Engineer: The surface our nanobody covers is a helical face of a putative quinol monooxygenase from Alphaproteobacteria, with hydrophobic side chains set among acidic and polar ones.

The target sequence is MTQRDQLTAAEIRLIAIVQAKPGHEEAVADILKGAVELSRNEEGCLEYSLHRDREAAGRFVFIECWANADALAAHEQTAHFLHLGELLPQHIDGAVDILKLQSLY

The starting nanobody is QVQLQESGGGLVQAGGSLRLSCAASGSISNFYYVDWDRQAPGKQRELVATIYKSGTTLYADSVKGRFTISRDNAKNTVYLQMNSLKPEDTAVYYCNAPELLKDRPAEEYWGQGTQVTVSS

Here is the predicted structure of the unmutated complex.
């Protein structure tokens, strides 16, 4: 427990939730898919996966883990990240909701 | 390493049309998307249009209804059909793909582009 907590102290775990506008679900899916393999190949990317809510087809979720804050900051400067920021706003309801997580176990 | 080469620019009167080509030296079928960007003198580079592997196309608001992006996988080429051109469309146009940006310095990802000049 203590050793695992120390090993994850620098890691940034997060969920990003994206709500597509009605009728925009496939456009949002394409935009988000464009980032997955490229993000997984970044140095310091420990987890990066895209999911669709089984009960709300317009809700998409990234599950992410970055080795440290510097890795996440570098991710936010990549072409594939900036591409998301340029295209998503006209297709989603509200903003992307970011949950930064602390592991309890 | 796959390279992209822009062509098709030129001088055209307002209201006219041009078709830009983005020819790849190898297969583009594995690219997640191909972008057309543009940069006018003294302005920041802006995204103009994107075509995804799925065939979905998305456009900047400033060009919707006037520009059409398409791809021909047999020719490894992405096109930008520009109709109803305005002087504000004057810029150097670039095509790019994220896979190419990841493997090289940012400066090398932007080739010479193709100049579009729209006169009134």
């Amino acid at each position: 427990m203590t050793q695992r907590d120390q090993l994850t102290a620098a890691e940034i775990r997060l969920i990003a939730i994206v709500q597509a506008k009605p009728g925009h679900e496939e456009a949002v899916a394409d935009i988000l898919k464009g980032a997955v393999e490229l993000s997984r190949n970044e140095e310091g990317c420990l987890e990066y996966s895209l999911h669709r809510d089984r009960e709300a087809a317009g809700r998409f979720v990234f599950i992410e883990c970055w080795a440290n804050a510097d890795a996440l900051a570098a991710h936010e400067q990549t072409a594939h990240f900036l591409h998301l920021g340029e295209l998503l706003p006209q297709h989603i309801d509200g903003a992307v909701d970011i949950l930064k997580l602390q592991s309890l176990y | 390493q796959v390279q992209l080469q822009e062509s098709g620019g030129g001088l055209v009167q307002a209201g006219g049309s041009l078709r830009l080509s983005c020819a790849a030296s190898g297969s583009i079928s594995n690219f997640y998307y191909v972008d057309w960007d543009r940069q006018a003198p003294g302005k920041q580079r802006e995204l103009v249009a994107t075509i995804y592997k799925s065939g979905t196309t998305l456009y900047a608001d400033s060009v919707k209804g006037r520009f059409t992006i398409s791809r021909d996988n047999a020719k490894n080429t992405v096109y930008l059909q520009m109709n109803s051109l305005k002087p504000e469309d004057t810029a150097v146009y670039y095509c790019n793909a994220p896979e190419l940006l990841k493997d090289r310095p940012a400066e090398e990802y932007w080739g010479q582009g193709t100049q579009v000049t729209v006169s009134s």

Analyst: Numbering runs sequentially along each chain, not by an antibody scheme. All structures and binding outcomes here are computed predictions, and none has been measured.

Engineer: The first mutant has Y52->F and L101->I. In the binder's CDR2, Y52 lies against the target's D30, I31 and H83 and hydrogen-bonds to H83. In CDR3, L101 touches the target's A79. Are the swaps tolerated without loss of affinity?

Analyst: Yes, and predicted affinity even improves, so this becomes the working design. F52 keeps D30 and I31 but loses H83, as does the binder's T50, while I101 still touches A79. The hydroxyl seems dispensable, but these contacts don't explain the gain.

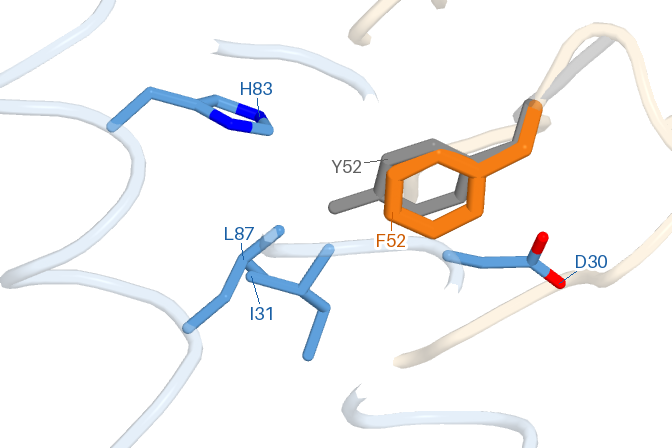
Y52->F beside the target's D30, I31, H83 and L87, with the old side chain gray, the new one orange and target residues blue. Throughout, dashed lines are the polar contacts of just the one model drawn; a bond that most other predictions lack is treated as absent in the text.

Engineer: Take L58->F in CDR2 with P98->V in CDR3. L58 touches the target's I31, L87 and H91, and P98 touches its L38. Does the pair favour binding or disfavour it?

Analyst: The prediction favours it, and both swaps carry forward. F58 trades H91 for A27 and D30, while V98 stays on L38. The binder's Y33 gains L38, H80 and a hydrogen bond to A79's backbone, though some contacts with D30, G34 and E37 go. A broad ring may cover the helix around I31 better, but either swap could be responsible.

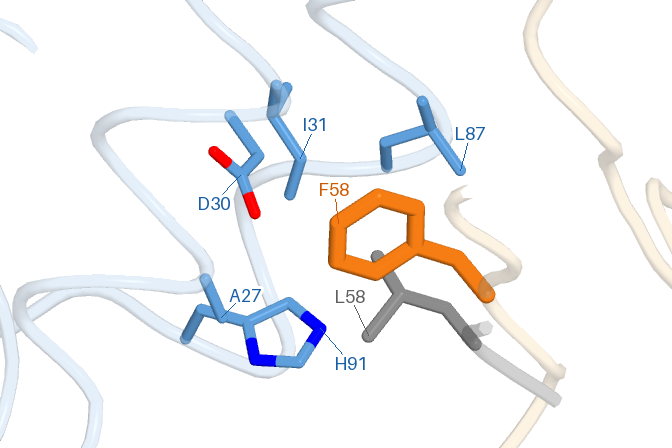
L58->F among the target's A27, D30, I31, L87 and H91.

Engineer: Consider Y32->L, T56->K and R104->Q, one in each CDR. Y32 touches the target's G34 and L38, T56 touches D30, and R104 makes a backbone hydrogen bond to N41. Is it correct that this mutant outperforms the working design?

Analyst: Correct, it is predicted to, and all three swaps are kept. L32 holds L38, Q104 preserves the backbone bond, and K56 forms a salt bridge with D30. The binder's D61 also gains a hydrogen bond to the target's Q90, and L100 reaches N41. Pairing lysine with an acid plausibly helps, though its share can't be separated.

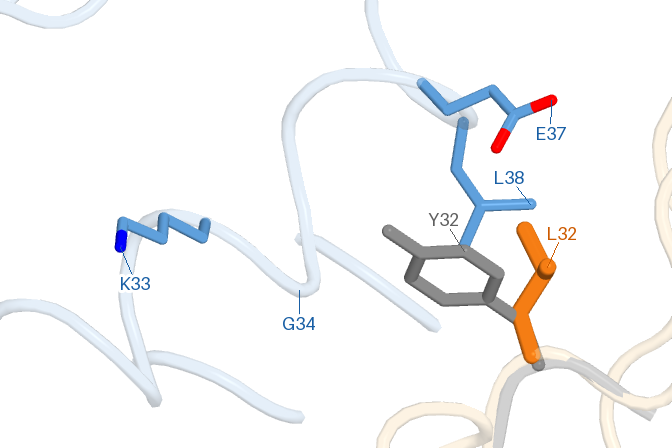
Y32->L near the target's K33, G34, E37 and L38.

Engineer: Which direction does binding move with D35->S, F58->I and I101->T? D35 in CDR1 hydrogen-bonds to the target's H83 but sits near the like-charged E86. F58 now covers A27, D30 and I31, and I101 grazes N41.

Analyst: Steeply downward in the prediction, with no reliable placement of the binder. Any relief of charge repulsion may be outweighed by losing the ring or the aspartate's bond to H83.

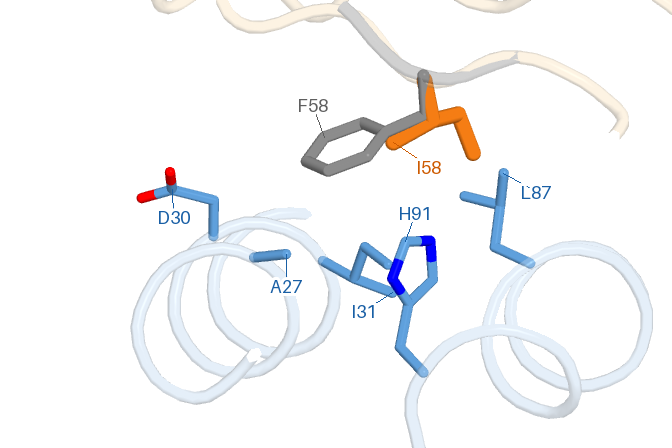
F58->I overlaid on the working design's pose, with the target's A27, D30, I31, L87 and H91.

Engineer: Will F58->A, L100->Y and I101->D bind worse? F58 covers the target's I31 patch, L100 in CDR3 lies along E37, L38 and N41, and I101 only brushes N41.

Analyst: Yes, far worse by prediction, and the complex is too uncertain to read. Alanine can't cover what a ring does, and a new acid near the target's E37 might add repulsion.

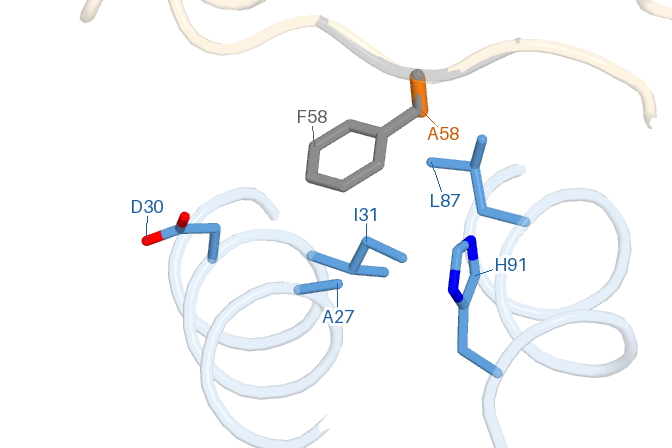
F58->A superposed on the working design's pose, beside the target's A27, D30, I31, L87 and H91.

Engineer: Are L100->P and P105->H tolerated? Both are in CDR3, where L100 meets the target's E37, L38 and N41, and P105 skims N41.

Analyst: No, much of the predicted affinity is lost. P100 hardly reaches L38, and H105 finds no lasting partner. The binder's Y33 loses L38, F52 loses I31, and its D37 nears the target's acidic E86. Moving a proline may reshape the loop and shift the whole binder.

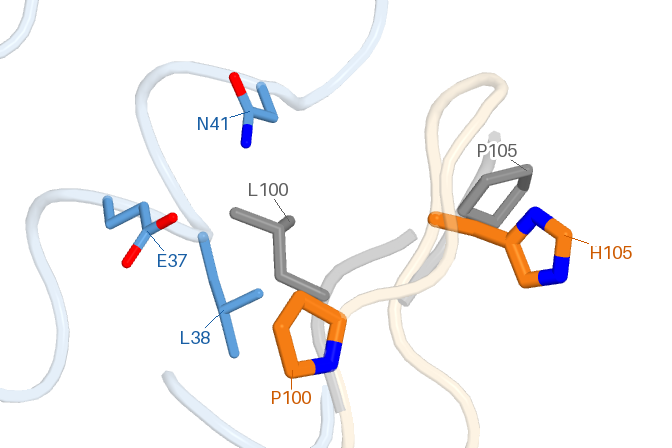
L100->P and P105->H near the target's E37, L38 and N41.

Engineer: Do F58->L and L100->K favour binding? The ring rests on the target's A27, D30 and I31, and the leucine spans E37, L38 and N41.

Analyst: They strongly disfavour it in the model, which settles on no clear arrangement. Lysine could in principle pair with E37, but thinning the hydrophobic cover over both I31 and L38 may cost more.

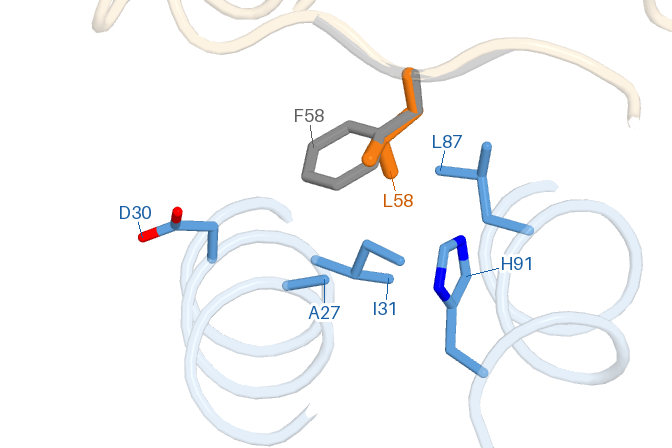
F58->L placed on the working design's pose, with the target's A27, D30, I31, L87 and H91.

Engineer: Y33 in CDR1 touches the target's L38 and H83 and hydrogen-bonds to A79's backbone. E108 in CDR3 touches A79. Does Y33->L with E108->R outperform the working design?

Analyst: No, it is predicted to underperform badly, without a dependable binding position. Leucine has neither tyrosine's reach nor its hydroxyl, so it probably can't bridge those residues. The charge reversal may contribute too.

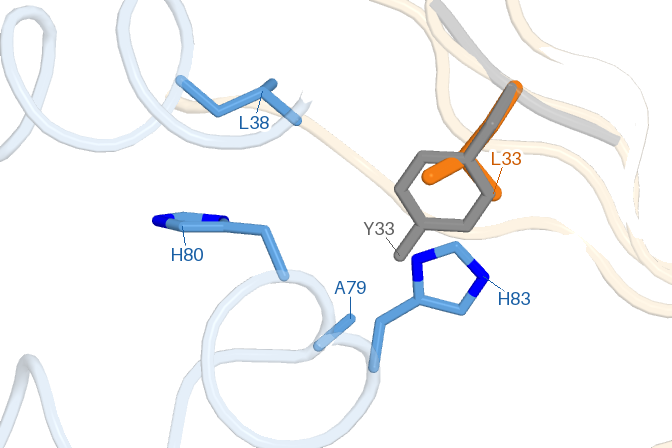
Y33->L overlaid on the working design's pose, among the target's L38, A79, H80 and H83.

Engineer: Where does binding go when F58->A accompanies E108->R? F58 sits over the target's A27, D30 and I31, and E108 against A79.

Analyst: Sharply downward, the prediction says, and the docking is again unresolved. Y33 is intact here, so keeping it isn't enough. The missing ring, the arginine or both could be responsible.

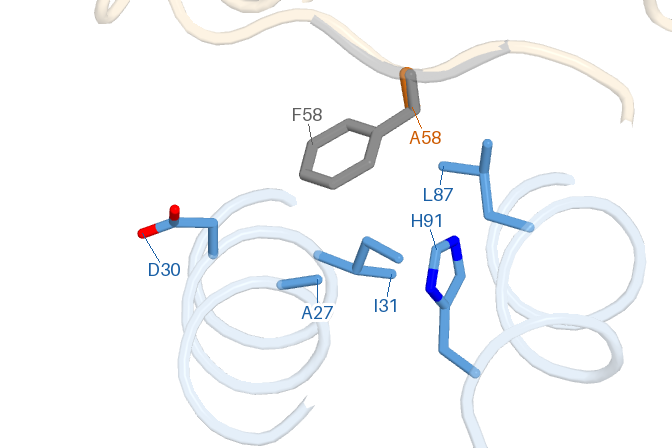
F58->A set on the working design's pose, near the target's A27, D30, I31, L87 and H91.

Engineer: K56->T and F58->L restore two starting residues. K56 makes the salt bridge to the target's D30, and F58 covers A27, D30 and I31. Will this bind worse?

Analyst: Yes, it is expected to bind far worse, and no trustworthy complex emerges. Both residues were compatible with the starting interface, so the other retained swaps may have made the binder depend on the lysine, the ring or both.

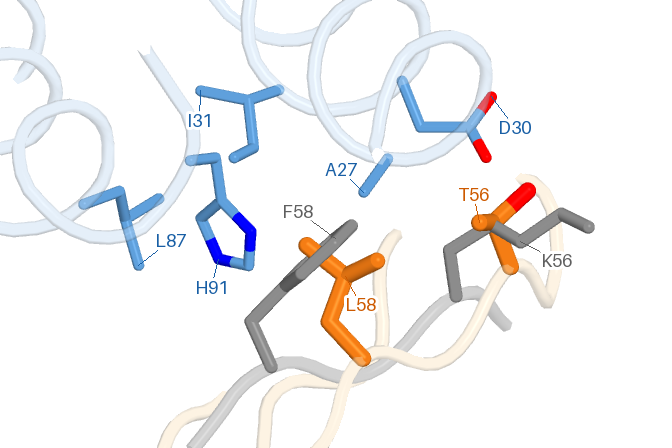
F58->L and K56->T with the target's A27, D30, I31, L87 and H91.

Engineer: Are F52->L, V98->L and L100->K tolerated? F52 now nestles among the target's I31, G34, H83 and L87. V98 touches L38, and L100 touches E37, L38 and N41.

Analyst: No, predicted affinity falls. L52 just grazes D30, L98 moves to A79, and K100 keeps only L38. The binder's T50 gains L87 and A106 gains L38, but Y33 loses L38 and its bond to A79. Leucine seems too small to fill the ring's space between the helices.

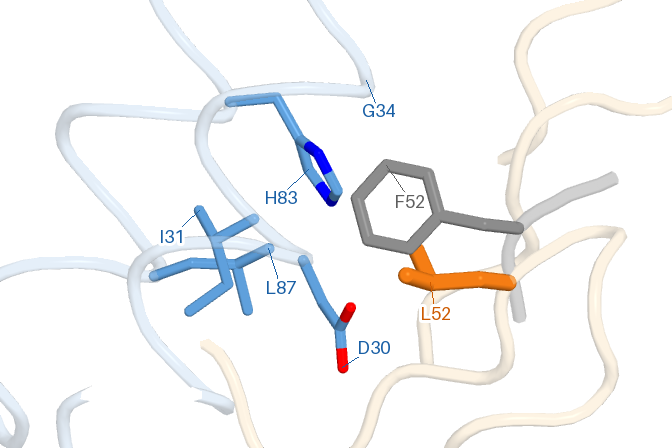
F52->L among the target's D30, I31, G34, H83 and L87.

Engineer: Does Y59->L with E108->F favour binding? Y59 in CDR2 makes a backbone hydrogen bond to the target's Q90, and E108 touches A79.

Analyst: The pair is predicted to disfavour it heavily, leaving the binder's position uncertain. Leucine could make the same backbone bond and phenylalanine could touch an alanine, so the contacts don't explain this.

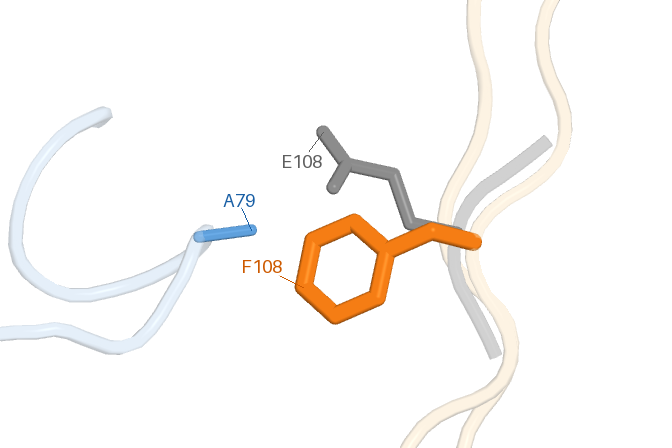
E108->F superposed on the working design's pose, beside the target's A79.

Engineer: L32 rests on the target's L38, and T50 in CDR2 now touches and hydrogen-bonds to H83. Is it correct that L32->R with T50->G outperforms the working design?

Analyst: Incorrect; it falls far behind in the prediction, with no credible docking. Arginine brings charge to a hydrophobic contact, and glycine removes the side chain that meets H83. Either might unsettle the interface.

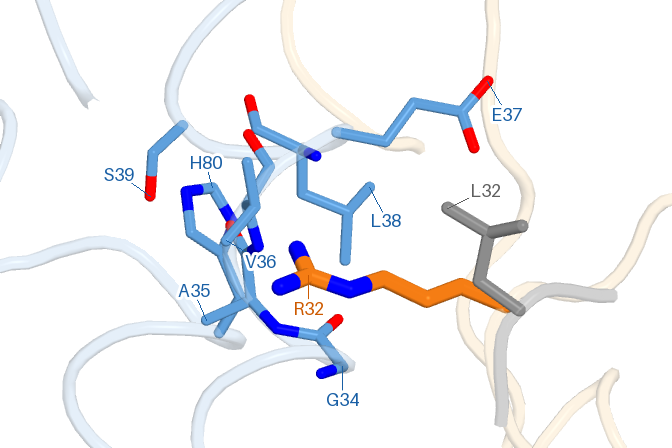
L32->R overlaid on the working design's pose, with the target's G34 through S39 and H80.

Engineer: Which way does binding move with V98->L and L100->R? Both old residues touch the target's L38, and L100 also meets E37 and N41.

Analyst: Downward, as modelled. R100 forms a salt bridge with E37 but leaves L38 and N41, while L98 spreads across L38, A79 and H80. As in the other L98 mutant, Y33 loses L38 and its bond to A79, so the larger residue may crowd the tyrosine. The salt bridge doesn't make up the difference.

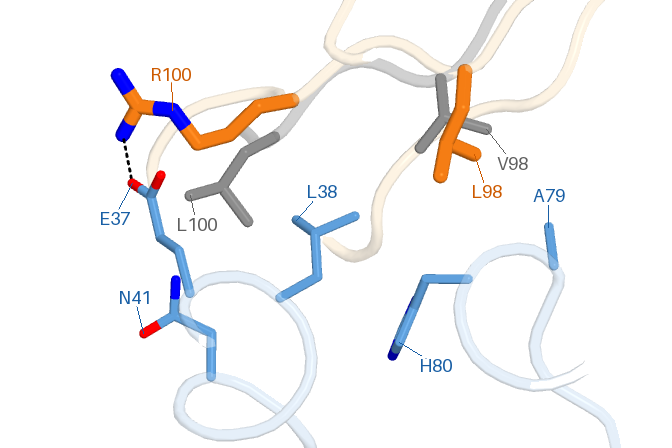
L100->R and V98->L near the target's E37, L38, N41, A79 and H80.

Engineer: Will L32->I with F58->A bind worse? L32 touches the target's L38, and F58 its A27, D30 and I31.

Analyst: Yes, predicted binding is much worse, with no well-defined complex. The swap at 32 is conservative, which points toward the lost ring, though isoleucine's different branching could matter.

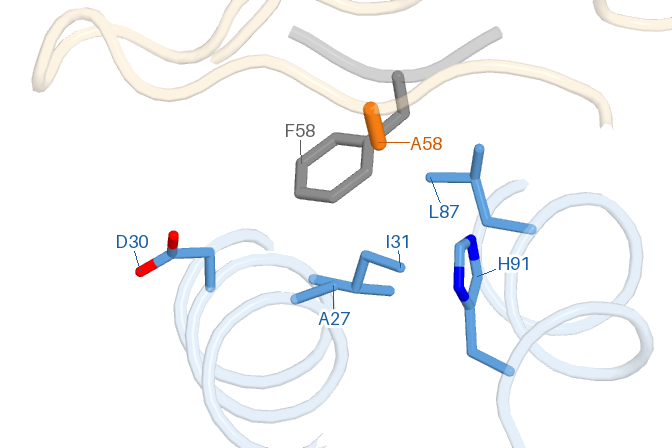
F58->A beside the target's A27, D30, I31, L87 and H91.

Engineer: Are Y33->G, F58->Y and I101->S tolerated? Y33 links the target's L38, H83 and A79, F58 covers the I31 patch, and I101 brushes N41.

Analyst: No, predicted affinity drops greatly and the binder docks differently. G33 makes a backbone hydrogen bond to the target's Q90, while Y58 and S101 have no stable contacts. Losing the central tyrosine may release the pose, so this says little about a hydroxyl at 58.

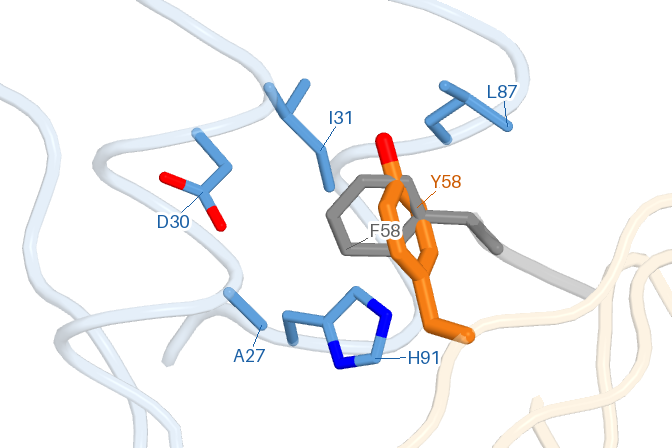
F58->Y with the target's A27, D30, I31, L87 and H91.

Engineer: Which design comes out best overall?

Analyst: The one with Y32->L, Y52->F, T56->K, L58->F, P98->V, L101->I and R104->Q. It is predicted to bind far better than the start, with a confidently modelled interface.

Its sequence is QVQLQESGGGLVQAGGSLRLSCAASGSISNFLYVDWDRQAPGKQRELVATIFKSGKTFYADSVKGRFTISRDNAKNTVYLQMNSLKPEDTAVYYCNAVELIKDQPAEEYWGQGTQVTVSS

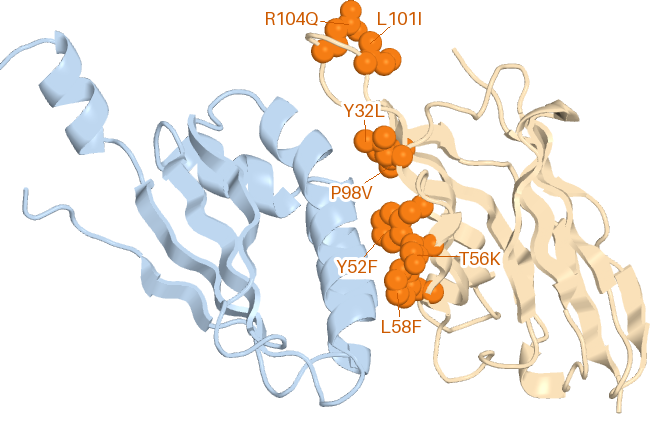
The whole final complex, with the target pale blue, the binder pale orange and side chains that differ from the start as orange spheres.

Engineer: So what does this target want from a binder?

Analyst: The predictions favour hydrophobic cover with well-placed polar partners, though every mutant combines swaps, so individual roles are inferred. Phenylalanines at binder positions 52 and 58 cover the target's I31 region, with L47 against L87. L32, a compact V98 and L100 surround the target's L38, and Y33 bridges from there to A79 and H83.

For polar partners, the favoured design sets the binder's D35 and T50 against H83, K56 against D30, D61 and Y59's backbone against Q90, and Q104's backbone against N41.

The predictions argue against shrinking the rings at 33, 52 or 58, enlarging 98, stripping H83 of its partners, or trading the leucines at 32 and 100 for positive charge. Replacing E108 also fares poorly in every combination tried, for reasons that remain unclear.